Side-chain changes in an antibody Fv modelled against a glutaredoxin domain-containing protein

The starting design was an antibody Fv that sat against a largely helical surface of its target, a glutaredoxin domain-containing protein, engaging it with both variable domains. All structures and binding outcomes described here were computed, and none was measured.

Target sequence: MNFTVYSKDGCPYCDRIKQVLTLAKLQHVVYDLNTDFNRQEFYEEFGNGATFPQVTCNGKKLGGCTDTVHYLREHNFV

Starting design: VH: EVQLQESGPSLVKPSQTLSLTCSVTGVSITYNFGNWIRKFPGNKFEYMGYIFVEPLIEYNPSLKSRISFTRDTSKNQFYLKLNSVTTEDTATYYCAIGIADIWGAGTTVTVSS VL: DVVMTQSPVSLPVSLGDQASISCRSSQSLLKSQESTYLHWFLQKPGQSPKLLIYKVSERYSGVPDRFSGSGSGTDFTFKISRVEAEDLGVYFCFQDSLESSTFGGGTKLEIK

Binder residues carry the prefix H: (heavy chain) or L: (light chain), and unprefixed residues belong to the target. Numbering runs sequentially along each chain and follows no antibody scheme.

In the starting model, CDR-H2 covered the hydrophobic residues V20, L23 and A24 and paired H:E58 with R16. CDR-H1 lay against V69, L72, R73 and F77, while CDR-H3 met R73 and E74. CDR-L1 reached A50, T66, D67 and H70. Both chains converged on R73, which formed hydrogen bonds with H:N35 and H:Y47 and a salt bridge with L:D96 of CDR-L3. Each round was built on, and compared with, the best design so far, called the working design.

Round 1. The changes were H:N32->Y/L:E34->Y. H:N32 in CDR-H1 had grazed N76, and L:E34 in CDR-L1 had rested against T66 and D67. The variant underperformed in silico and was dropped. It could not be placed reliably on the target, so its contacts were unknown. A bulky ring may have fitted poorly at either polar site.

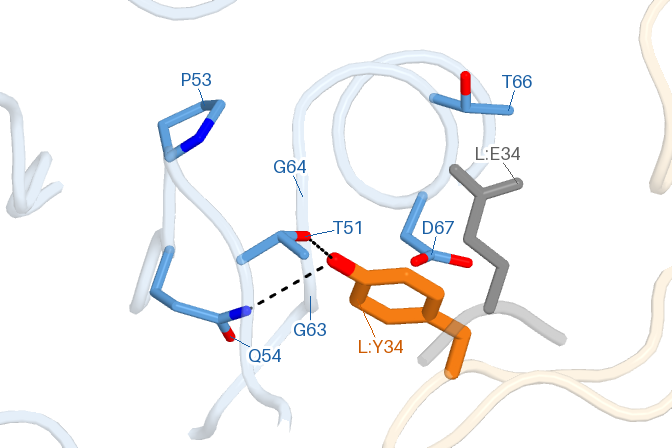
L:E34->Y near target G64, T66 and D67, with the old side chain in gray, the new one in orange and target residues in blue. Throughout, dashed lines are the polar contacts of just the one model drawn; a bond that most other predictions lack is treated as absent in the text.

Round 2. H:P55->F/L:Y37->H replaced a CDR-H2 proline lying against L23 and a CDR-L1 tyrosine that hydrogen-bonded to D67 and leaned on H70. By the score, the result was far inferior, and the working design stood. No dependable binding geometry emerged. Histidine may have been too short to reach D67, although losing proline could also have reshaped the heavy-chain loop.

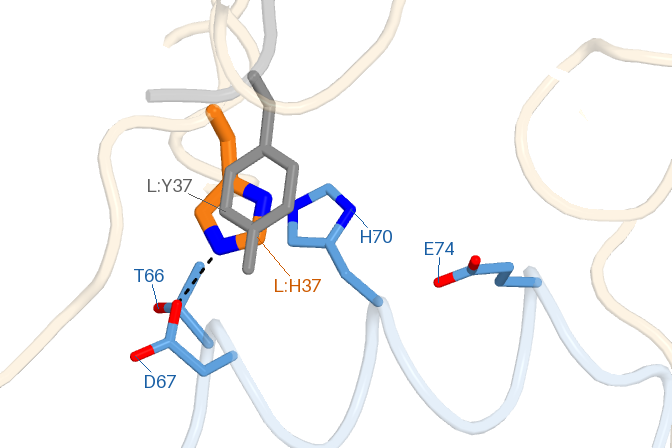
L:Y37->H with target T66, D67, H70 and E74.

Round 3. In H:F33->M/H:D101->L, the CDR-H1 phenylalanine had nestled against V69, L72 and R73, whereas the CDR-H3 aspartate had made no lasting target contact. This pair underperformed heavily in silico and was discarded. Its placement was uncertain. Flexible methionine may have been a poor substitute for a flat ring against the helix, but an indirect effect of the leucine could not be excluded.

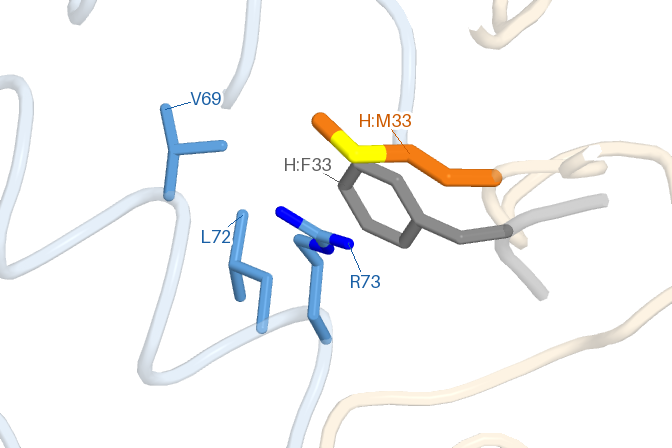
H:F33->M, overlaid on the earlier design's pose, beside target V69, L72 and R73.

Round 4. H:F33->Y/H:D101->M altered the same two residues, the ring against V69, L72 and R73 and the aspartate without a steady partner. The variant was about level with the working design by the score and was not adopted. H:Y33 retained L72 and R73 but not V69, H:M101 brushed E74 and N76, and H:N32 gained a hydrogen bond to the F77 backbone. Against this, H:N35 and H:I99 lost their contacts with R73, and the salt bridge from H:E58 to R16 disappeared. Comparison with round 3 suggested that an aromatic ring suited H:33 and that H:D101 was replaceable, though neither change was isolated.

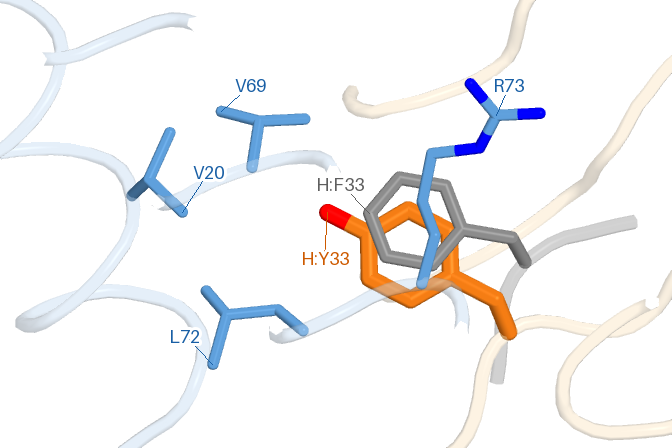
H:F33->Y among target V20, V69, L72 and R73.

Round 5. H:Y31->H/H:Y50->Q exchanged two tyrosines, one in CDR-H1 resting on F77 and one in CDR-H2 lightly touching V69 and R73. The variant proved inferior by the score and was set aside. Without a trustworthy model of the complex, contacts could not explain the decline or assign it to either change.

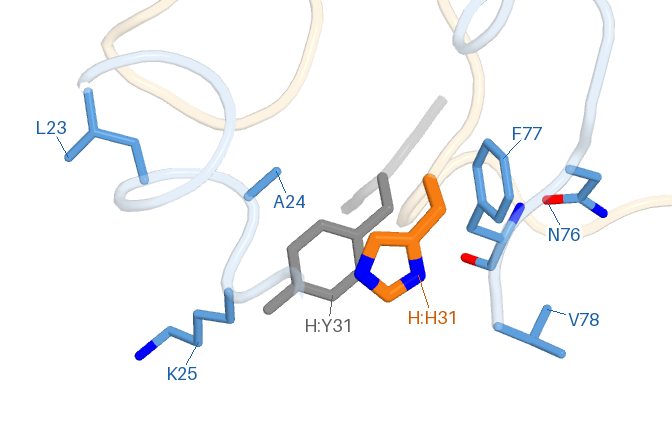
H:Y31->H near target A24, N76, F77 and V78.

Round 6. The changes H:F52->V/L:S35->M affected a CDR-H2 ring in contact with A24 and a CDR-L1 serine whose backbone hydrogen-bonded to D67. In silico, the variant underperformed the working design, which was retained. Its orientation on the target was unresolved. Valine may have left the hydrophobic patch underfilled, and methionine, though it preserves the backbone groups, could have displaced the loop presenting them.

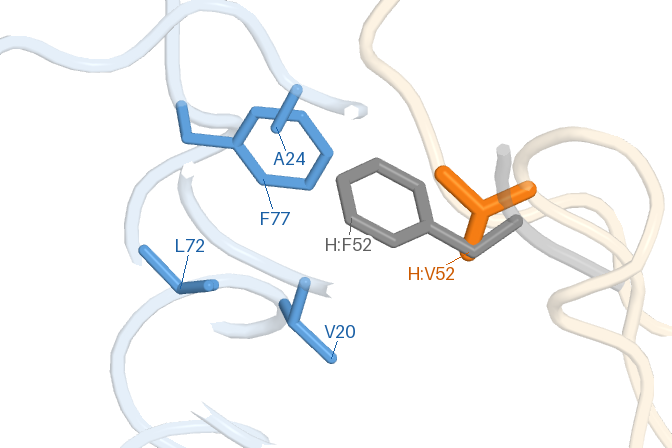
H:F52->V facing target V20, A24, L72 and F77.

Round 7. This round combined H:E54->W/L:D96->N. H:E54 in CDR-H2 had only skimmed L23, while L:D96 had formed the salt bridge with R73 and met H70 through packing and a backbone hydrogen bond. The combination was inferior by the score and was not kept. No reliable pose was obtained. Asparagine has roughly the shape of aspartate without its charge, so weaker pairing with R73 was a plausible cause, as was the bulk of tryptophan.

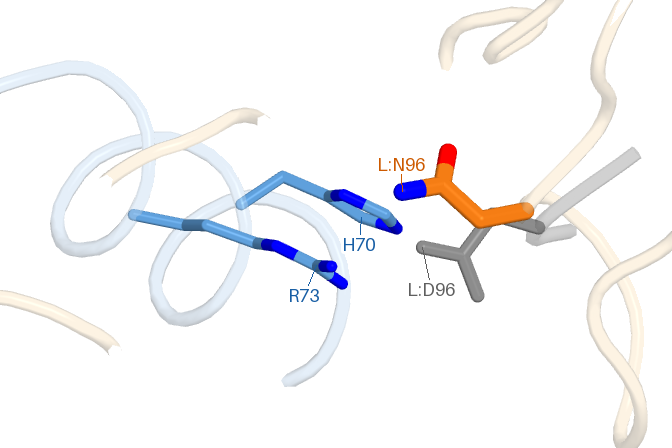
L:D96->N beside target H70 and R73.

Round 8. H:V53->Y/L:Y37->T enlarged a CDR-H2 residue lying on L23 and A24 and shortened the one that engaged D67 and H70. The variant underperformed by a wide margin in silico, leaving the working design unchanged. Its contacts could not be established. Threonine offers a hydroxyl but lacks the reach and ring of tyrosine, a deficit consistent with round 2. Crowding at H:53 may also have contributed.

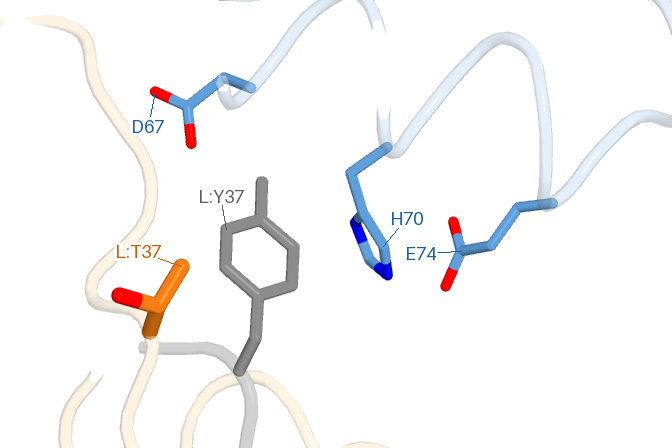
L:Y37->T with target D67, H70 and E74.

Round 9. L:Q33->D/L:E34->D altered adjacent CDR-L1 residues, the first touching A50 and the second T66 and D67. The score placed this variant as far inferior, and it was rejected. Modelling gave no settled arrangement. The changes shortened both side chains and added negative charge near the acidic D67, so lost reach or repulsion might have been responsible.

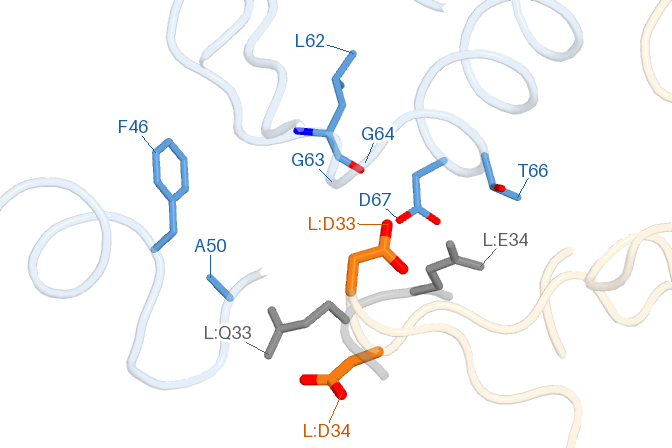
L:Q33->D/L:E34->D, overlaid on the earlier design's pose, near target A50, G64, T66 and D67.

Round 10. The changes were H:V27->N/H:N32->E/H:V53->T/L:E34->H. H:V27 in CDR-H1 had lacked a steady target contact, H:N32 had grazed N76, H:V53 had covered L23 and A24, and L:E34 had adjoined T66 and D67. Together they underperformed severely in silico, and none was carried forward. With no credible pose, the cause remained open. Replacing L:E34 had again accompanied a decline, hinting that glutamate suited that site.

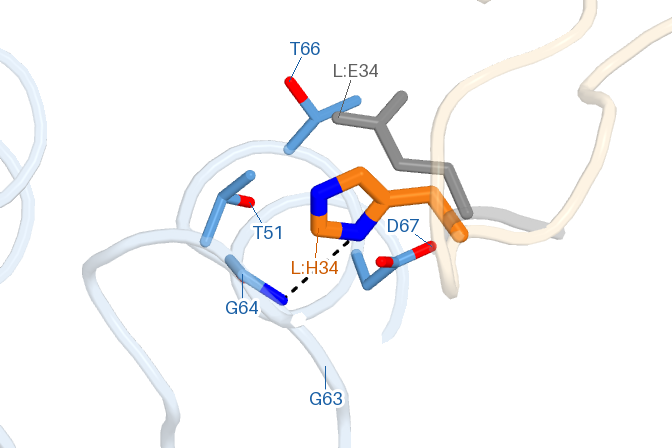
L:E34->H near target T51, G64, T66 and D67.

Round 11. H:Y31->N/L:D96->E replaced the tyrosine on F77 and lengthened the acid that engaged H70 and R73. The variant outperformed the starting sequence in silico and became the working design. H:N31 stayed against F77 and added a hydrogen bond to its backbone. L:E96 kept the R73 salt bridge and the packing on H70, although the backbone hydrogen bond to H70 was gone. The gain may have reflected a new polar contact made while the charge pair was preserved, but the two contributions could not be separated.

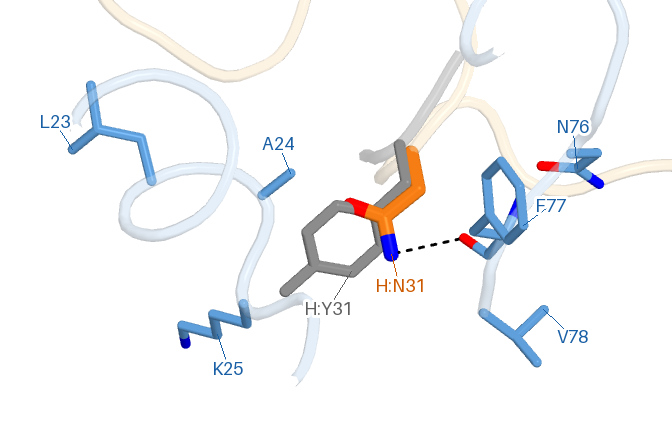
H:Y31->N near target A24, N76, F77 and V78.

Round 12. In L:Y37->F/L:E96->M, the tyrosine had hydrogen-bonded to D67, the glutamate had paired with R73, and both had touched H70. The outcome was far inferior by the score, so both residues were restored. The complex could not be modelled with confidence. Phenylalanine lacks the hydroxyl and methionine the charge, which suggested that similar bulk could not replace at least one of these polar interactions.

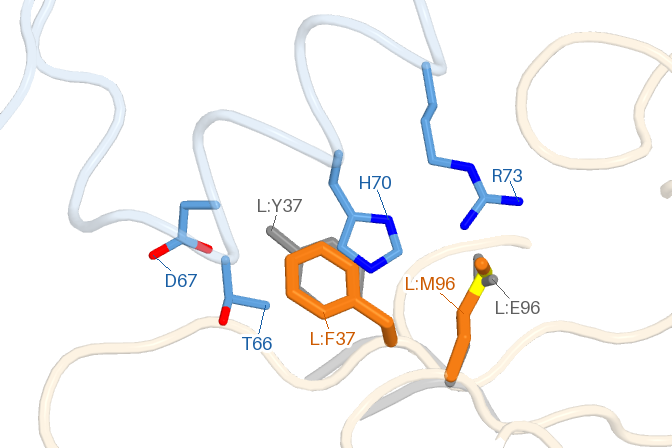
L:Y37->F/L:E96->M with target T66, D67, H70 and R73.

Round 13. H:N32->R/H:A100->M involved the asparagine in marginal contact with N76 and a CDR-H3 alanine with no persistent target contact. This variant greatly outperformed the working design in silico and replaced it. H:R32 hydrogen-bonded to the N76 backbone and lay against V78, while H:M100 just reached R73. Neighbouring contacts shifted: H:N31 left F77 to pack against A24 and bond to its backbone, and H:F33 exchanged L72 for V78. Arginine's long, hydrogen-bond-donating side chain plausibly seated CDR-H1 better at the target's C-terminus. That reading fitted the poorer results with tyrosine and glutamate there, although the methionine may have shared the credit.

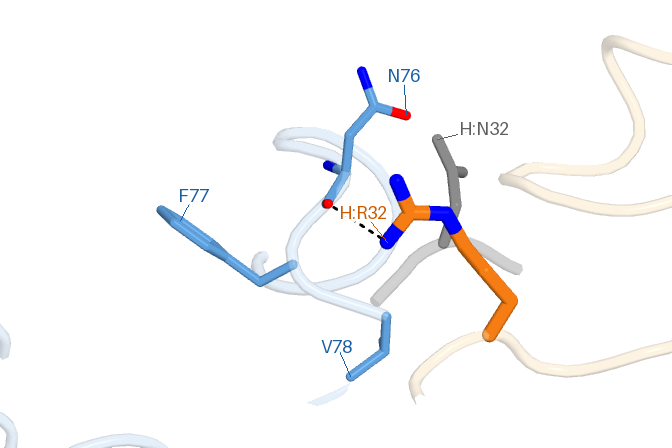
H:N32->R beside target N76, F77 and V78.

Round 14. Both changes in L:K31->H/L:Q33->N lay in CDR-L1, where the lysine had held no steady target contact and the glutamine had rested on A50. In silico the pair underperformed sharply, and it was abandoned. No convincing placement was found, and the modest earlier contacts did not explain so large a decline.

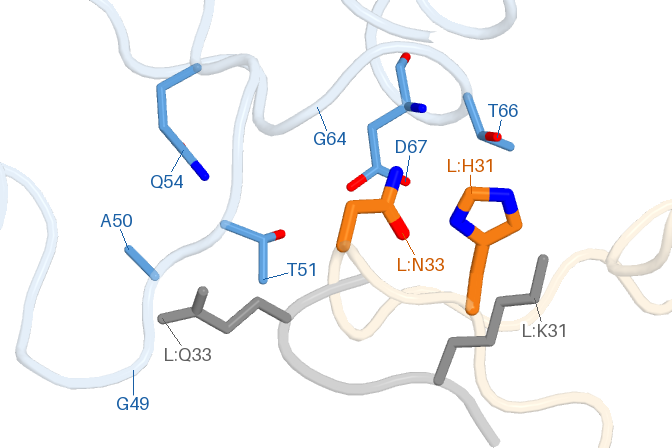
L:K31->H/L:Q33->N, overlaid on the earlier design's pose, near target G49, A50, T51 and T66.

Round 15. The changes were L:L30->Q/L:S32->N/L:Q33->N/L:E99->D. In CDR-L1, L:L30 and L:S32 had made no stable target contact and L:Q33 had touched A50, while L:E99 in CDR-L3 had brushed Y13. The variant was superior by the score and became the working design. L:D99 packed against Y13 and hydrogen-bonded to it, L:N32 and L:N33 grazed T51 and G49 respectively, and L:Q30 found no steady partner. Among unchanged residues, L:K31 gained hydrogen bonds to Y13 and T66, and L:E34 gained one to the G64 backbone. The light-chain loops may therefore have settled into a better polar fit. Because L:Q33->N was tolerated here, losing L:K31 became the likelier explanation for round 14, though the accompanying changes differed.

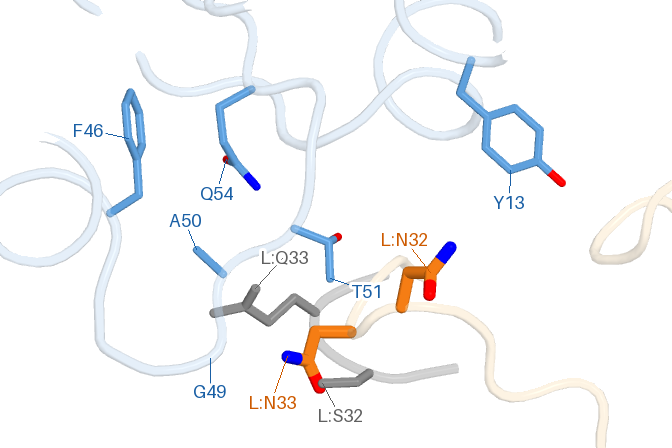
L:S32->N/L:Q33->N near target Y13, G49, A50 and T51.

The design from round 15 was the best overall, far superior to the start by the score and with a confidently predicted interface. It carried H:Y31->N/H:N32->R/H:A100->M and L:L30->Q/L:S32->N/L:Q33->N/L:D96->E/L:E99->D.

Final design: VH: EVQLQESGPSLVKPSQTLSLTCSVTGVSITNRFGNWIRKFPGNKFEYMGYIFVEPLIEYNPSLKSRISFTRDTSKNQFYLKLNSVTTEDTATYYCAIGIMDIWGAGTTVTVSS VL: DVVMTQSPVSLPVSLGDQASISCRSSQSLQKNNESTYLHWFLQKPGQSPKLLIYKVSERYSGVPDRFSGSGSGTDFTFKISRVEAEDLGVYFCFQESLDSSTFGGGTKLEIK

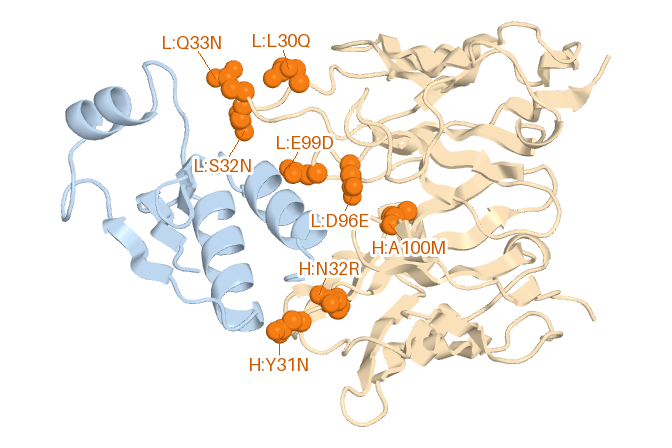
The whole final complex, with the target in pale blue, the binder in pale orange and side chains that differ from the start as orange spheres.

On the light chain, the predictions favored a polar network along the target helix bearing T66 to E74. It called for an acid at L:96 opposite R73 and a tyrosine at L:37, supplying a ring for H70 and a hydroxyl for D67, with L:Y54 and L:K55 engaging E74. Glutamate at L:34 hydrogen-bonded to the backbone from G64 to D67, as suits a carboxylate at the start of a helix, despite the nearby like charge of D67. Lysine at L:31 and aspartate at L:99 provided partners for Y13.

On the heavy chain, the predictions favored side chains able to bond to the target's backbone, with asparagine at H:31 for A24 and arginine at H:32 for N76. Aromatic rings at H:33 and H:52, together with valine at H:53, covered L23, A24 and V78, while H:E58 paired with R16. The predictions disfavored variants that neutralized L:96, replaced L:Y37, L:E34 or L:K31, or removed the ring at H:33 or H:52. Since every round combined changes, each preference for a single position remained an inference.